# Editing a minibinder against a TetR family regulator

The target is a TetR family transcriptional regulator from Chlorogloeopsis fritschii: MIESMKISESRSKGGRPAKGTAKERMERLLNEATRVFLEYGYGLSSIDILAREAHVAKRTIYQHFGNKAELFGAVVHRLSDSVLAPFPNLSEDTRPIEQVLVAFAQQLITRVTSQEAIGLQRIVIGEASRFPELAKLYYDNGPARAIFALANYLQHQNELGVLELIDANIAAEQFLNMVLGELHRRVLLGVEPVPNSEQVKCRINSAVNLFLRGYGYGCNNTKE

The starting binder has 94 residues: SNLTDEEKQPHLEALDVLREKRRSLKRQMKETMAEAEKIEAESDEDDEEAEAEIDRKFDRASELEKEVFAVNFQMFDILSANFNPEEQHRLNHQ

Here is the predicted structure of the unmutated complex.
């Protein structure tokens, strides 16, 4: 991610001087792009509007991302980066599996139910039929990354004999669905506000306990 | 959405024309951006004429991208009016 902004530094004299580091400039661009997408939607956000609102040249956007679709993908990718940030080496995490799953579920719910995340999800649902690559672009840069990270962790736990899995990808999908489930659906539809920390904690503990019992031996640490 | 195969044929032909137009527009975008990158690699940052030409190339890329989106809207109109959801999915992924 940082690497794409390093290329843009060679362009500083062609327009207003860049402020801050390449990383800071990329973050500002992605913040403004997110705001524009959330305000105008995907289809009506042109590169013209994006460049104007972010105070960058159109060539900056095209040189870093290639097109609007890839810029949208980068916005989604940053969101999934925020989900995964506390877990840079998740597949090698040696903490007890219950602690890891609780921590992962807490991060997932927090980030996926944020105002930004919900807004992006609503855009995809509303516009994917008109822009055939939008749903896959969102999925590959968002949910697929979380599933992949968790599946690799679960596969390693299976290899250690902590879990008894048939298919780590299916297990990862099951875990994410148990954690997010109806709570996420209600927030997405606007029926309920983002749940408080105690409600989230209760849902996570219930989901983790059920998941561990369903997949073998880690579920009895508390003699339940 | 319960059109016969014969009734669907003009729409399939229109979709084929639009896919070709979209492919051509995307190719022109790629070519225009590649031309801008070549000028940038061969010129000094102080070369005001080269910088202006680079900017014009990216302005052109932006216009071509808007045309790609217009084609997607046209295809959606045909698909939604004349085909069921399974057919729409299949035809969208050609």

The site includes a mostly helical stretch of the target, where Tyr62 is accompanied by basic Lys58, Arg59 and Lys68 and acidic Asp48, and a second stretch from Ala128 to Glu133. The binder meets both mainly through its second helix.

All structures and binding changes described here come from computer prediction, with nothing measured at the bench. Each candidate is compared with the parent sequence, meaning the best design up to that point.

## Phe73 to Asp

Binder Phe73, in helix 2, rests against target Arg130 and Phe131. What happens when a small acid replaces it?

The candidate ranks better and becomes the parent sequence. Asp73 gives up the Phe131 contact but forms a salt bridge with target Arg130, suggesting that charge pairing suits this spot better than a ring.

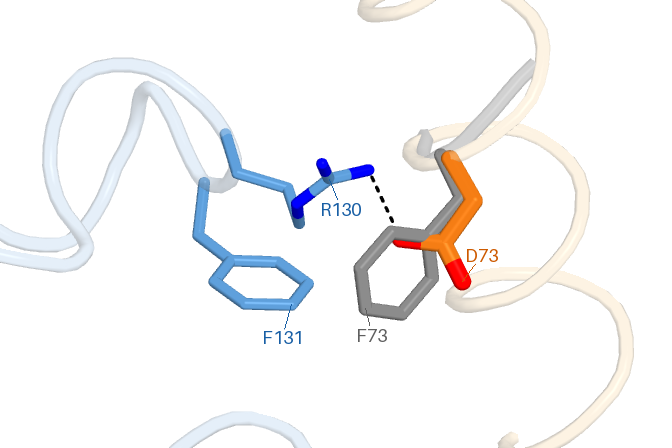
Phe73 to Asp beside target Arg130 and Phe131, with the old side chain gray, the new one orange and target residues blue. Only one of the repeated predictions is pictured each time, with dashes for its possible hydrogen bonds; the text counts only contacts that most of the models share.

## Ala61 to Gly

The methyl group of binder Ala61, in helix 2, touches target Tyr62. Does removing it matter?

Predicted binding is reduced, so Ala61 stays. Glycine hardly reaches Tyr62, and its flexibility may also weaken the helix. A new salt bridge from binder Asp77 to target Arg130 apparently does not compensate.

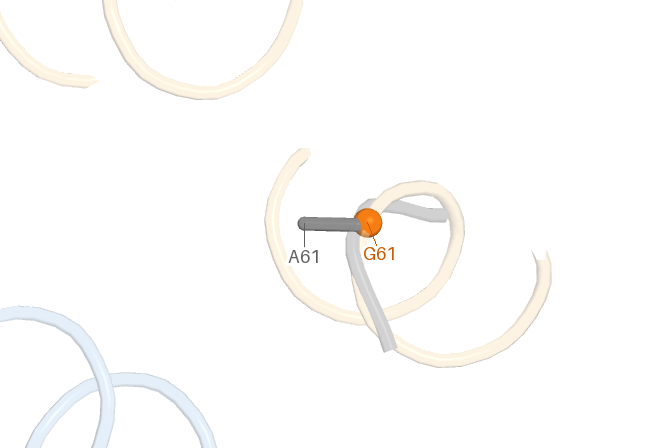
Ala61 to Gly, with the old binder superimposed on the new pose.

## Phe76 to Val

Binder Phe76, in helix 2, lies against target Ser129 and Arg130. How does a smaller hydrophobic residue fare?

The edit is predicted to destabilize the complex and is dropped. Val76 touches only Arg130, while binder Ser62 loses its backbone hydrogen bond with target Tyr62, and binder Phe69 leaves target Tyr42 and Gly43. Valine is probably too short to cover the same surface.

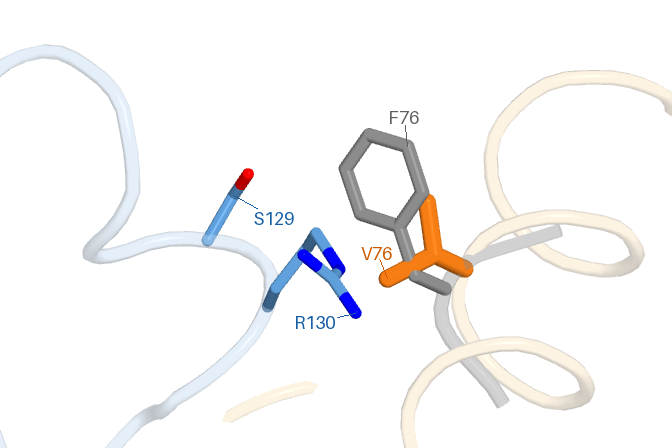
Phe76 to Val beside target Ser129 and Arg130.

## Phe58 to Gln, Phe69 to Tyr and Phe76 to Met

Along helix 2, binder Phe58 contacts target Arg59, Tyr62 and Gln63; binder Phe69 contacts target Tyr42, Gly43, Lys68 and Phe131; and binder Phe76 contacts target Ser129 and Arg130. What if all three change?

This candidate ranks far worse and is discarded. It cannot be placed reliably on the target. Losing aromatic packing is a plausible cause, but no single edit can be blamed.

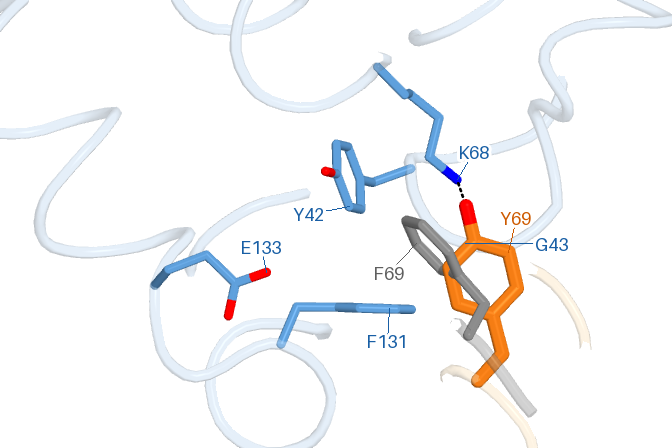
Phe69 to Tyr with target Tyr42, Gly43, Lys68, Phe131 and Glu133.

## Glu65 to Asp

Binder Glu65, in helix 2, hydrogen bonds to target Tyr62 and the backbone of target Lys68, and leans on target Asn67. What does a shorter acid do?

The predicted effect is negative, and Glu65 is kept. Asp65 retains only the Tyr62 bond, and binder Ser62 stops packing against that ring, although binder Asp77 gains a salt bridge to target Arg130. With charge unchanged, reach seems to matter.

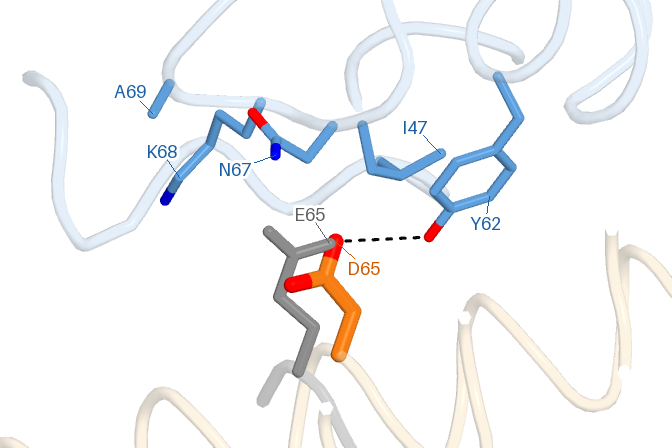
Glu65 to Asp with target Ile47, Tyr62, Asn67, Lys68 and Ala69.

## Phe76 to Tyr

Binder Phe76 covers target Ser129 and Arg130. What follows from adding a hydroxyl to its ring?

Predicted binding is essentially unchanged, and the parent sequence keeps Phe76. Tyrosine touches the same residues, so the ring probably does the work.

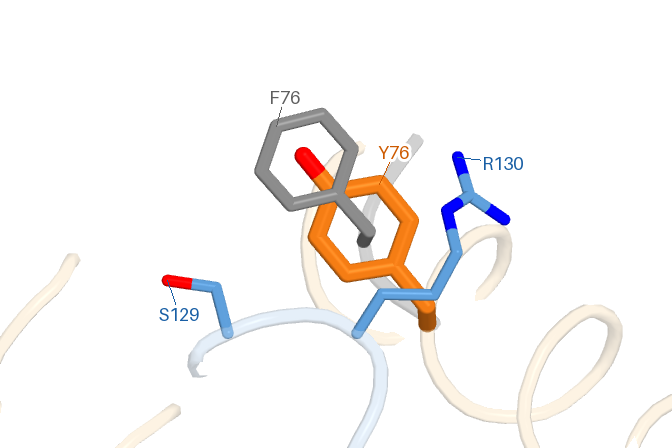
Phe76 to Tyr beside target Ser129 and Arg130.

## Ala61 to Glu, Glu65 to Asp and Phe76 to Tyr

Binder Ala61 touches target Tyr62, binder Glu65 engages target Tyr62, Asn67 and Lys68, and binder Phe76 meets target Ser129 and Arg130. How do these edits combine?

They are predicted to destabilize the complex greatly, and none is kept. No dependable binding arrangement emerges. Since Asp65 alone costs less and Tyr76 alone is neutral, glutamate crowding target Tyr62 may add to the damage, though that edit is not tested separately.

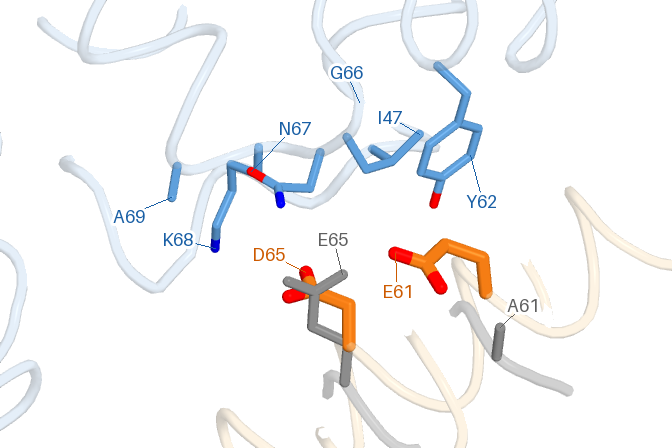
Glu65 to Asp and Ala61 to Glu with target Ile47, Tyr62 and Gly66 through Ala69.

## Phe58 to Glu, Lys66 to Arg and Asp77 to Glu

In helix 2, binder Phe58 sits against target Arg59, Tyr62 and Gln63, binder Lys66 pairs with target Asp48, and binder Asp77 grazes target Arg130. What comes of changing them together?

Predicted binding is sharply reduced, and the parent sequence stands. The binder's placement becomes uncertain. Two edits preserve charge, making the replacement of the ring the likeliest cause, although this remains an inference.

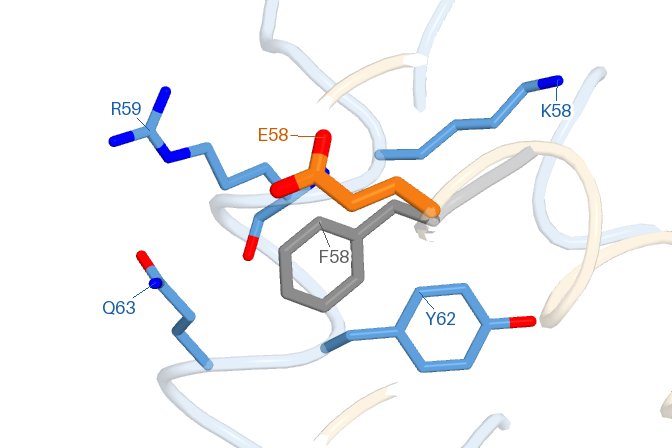
Phe58 to Glu, overlaid on the earlier design's pose, with target Lys58, Arg59, Tyr62 and Gln63.

## Phe58 to Tyr, Val68 to Lys and Phe69 to Asp

Binder Phe58 contacts target Arg59, Tyr62 and Gln63. Further along helix 2, binder Val68 has no consistent partner, and binder Phe69 meets target Tyr42, Gly43, Lys68 and Phe131. How does this combination fare?

It is predicted to stabilize the complex, and all three edits enter the parent sequence. Binder Asp69 forms a salt bridge with target Lys68 while still touching Phe131, and binder Glu65 now packs against that lysine too. Binder Tyr58 holds target Arg59 and Tyr62, and the binder's own Lys68 just brushes target Glu133. The new charge pair may explain the gain, but the edits' contributions cannot be separated.

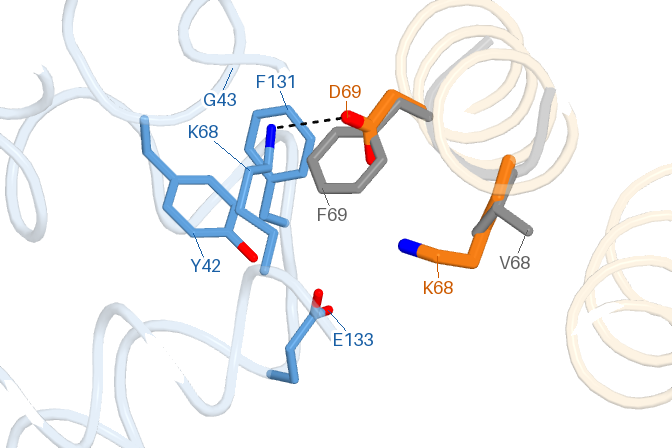
Phe69 to Asp and Val68 to Lys with target Tyr42, Gly43, Lys68, Phe131 and Glu133.

## Ala61 to Tyr

Binder Ala61 sits against target Tyr62. What does a large ring do here?

The candidate ranks worse, so alanine remains. Tyr61 reaches target Tyr62 and Asn67, but binder Glu65 loses Asn67 and binder Ser62 loses its backbone hydrogen bond with target Tyr62. Together with the glycine result, this suggests a space best filled by a methyl group.

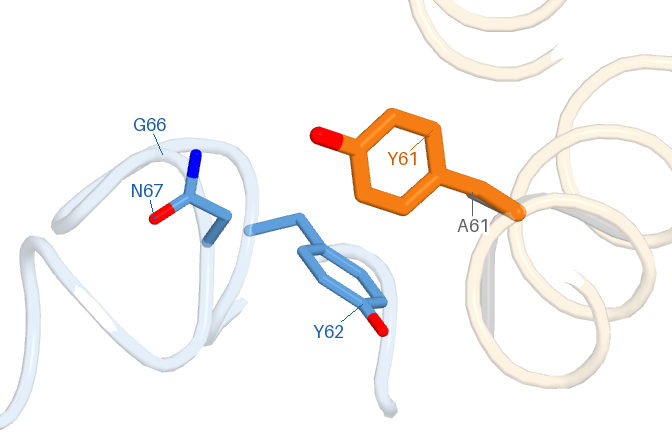
Ala61 to Tyr with target Tyr62, Gly66 and Asn67.

## Met29 to Asn

Binder Met29, in helix 1, only skims target Tyr62 and Asn67. Does a shorter, polar residue make a difference?

The predicted effect is strongly negative, and Met29 is retained. Asn29 makes no lasting target contact, while binder Met33 picks up target Gly66. These contacts do not explain so large a drop; methionine may support the packing of the binder's own helices.

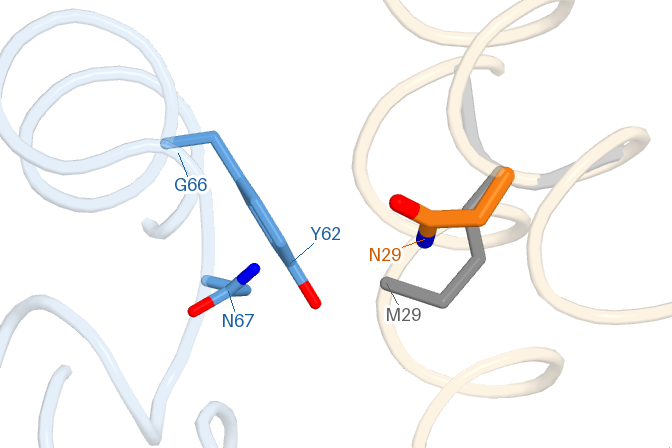
Met29 to Asn with target Tyr62, Gly66 and Asn67.

## Glu63 to Asn

Binder Glu63, in helix 2, lies near target Asp48, another negative charge. What does a neutral replacement do?

The candidate ranks about the same and is not carried forward. Asn63 removes the like-charge pairing but finds no regular partner, so any repulsion probably costs little.

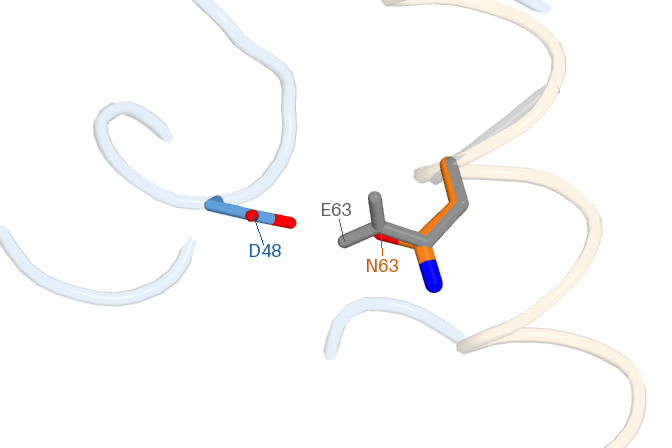
Glu63 to Asn beside target Asp48.

## Tyr58 to Gln

Binder Tyr58 presses against target Arg59 and Tyr62. How does a flexible amide compare?

Predicted binding is greatly reduced, and Tyr58 stays. Gln58 touches both residues and hydrogen bonds to the Arg59 backbone, while binder His93 gains a bond to the backbone of target Pro132. However, binder Ser62 loses its packing against target Tyr62, and binder Glu65 loses target Tyr62 and Asn67. The ring seems to seat the neighboring stretch of helix.

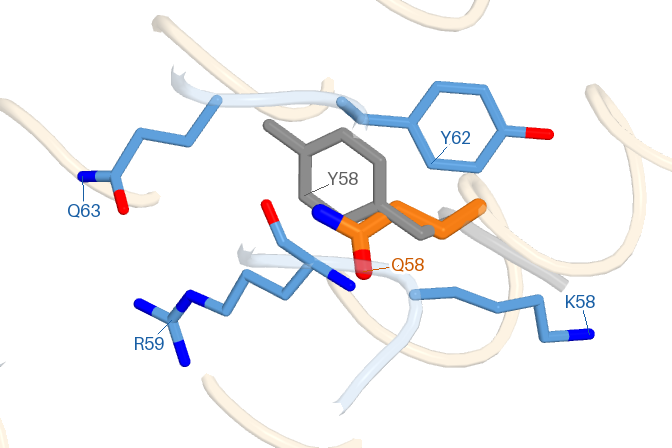
Tyr58 to Gln with target Lys58, Arg59, Tyr62 and Gln63.

## Ala61 to Arg, Glu65 to Ala and Asp69 to Asn

Binder Ala61 meets target Tyr62, binder Glu65 engages target Tyr62, Asn67 and Lys68, and binder Asp69 pairs with that lysine and touches target Phe131. What happens when all three are replaced?

The candidate ranks far worse, with no trustworthy placement, and is set aside. Removing two acids and adding a bulky positive residue probably suits this basic surface poorly, though each edit's share is unknown.

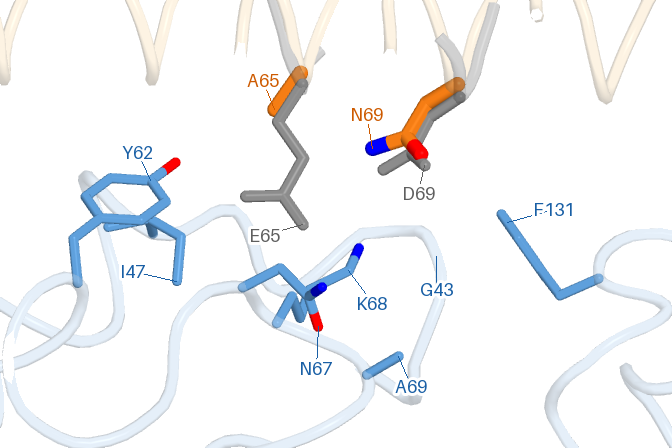
Glu65 to Ala and Asp69 to Asn, overlaid on the earlier design's pose, with target residues including Tyr62, Asn67, Lys68 and Phe131.

## Met33 to Gln, Tyr58 to Trp and Asp73 to Glu

Binder Met33, in helix 1, touches target Tyr62, binder Tyr58 contacts target Arg59 and Tyr62, and binder Asp73 pairs with target Arg130. What is the joint effect of these edits?

The predicted effect is negative, so none is adopted. Gln33 trades Tyr62 for a hydrogen bond to the backbone of target Gly66. Trp58 adds target Gln63, and Glu73 keeps the salt bridge while also packing against Arg130. Lost methionine packing could be responsible, but no candidate isolates it.

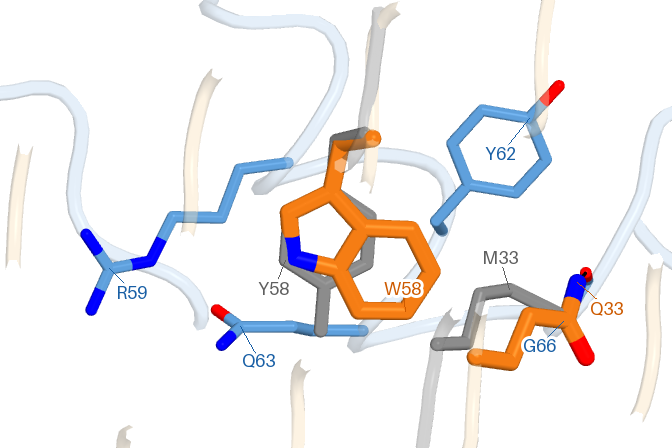
Tyr58 to Trp and Met33 to Gln with target Arg59, Tyr62, Gln63 and Gly66.

## The final design and what the target wants

The best design carries Phe58 to Tyr, Val68 to Lys, Phe69 to Asp and Phe73 to Asp. It ranks far better than the start, with a confidently predicted interface.

Its sequence is: SNLTDEEKQPHLEALDVLREKRRSLKRQMKETMAEAEKIEAESDEDDEEAEAEIDRKYDRASELEKEKDAVNDQMFDILSANFNPEEQHRLNHQ

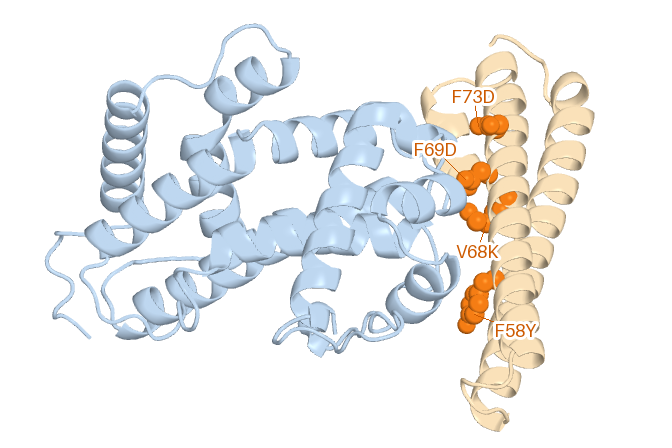
The final complex, with the target pale blue, the binder pale orange and side chains that differ from the start as orange spheres.

The predictions favor a second helix that offers acids to the target's basic residues: Asp73 for target Arg130 and, on evidence from combined edits only, Asp69 for target Lys68. Around target Tyr62, they favor Phe or Tyr at binder position 58, a small alanine at 61 and glutamate's full reach at 65, supported by binder Met29 and possibly Met33. Binder position 76 does best with Phe or Tyr against target Ser129 and Arg130.

The predictions argue against removing the rings at binder positions 58 and 76, shrinking or enlarging Ala61, shortening Glu65, or treating Met29 as expendable because it makes so little contact with the target.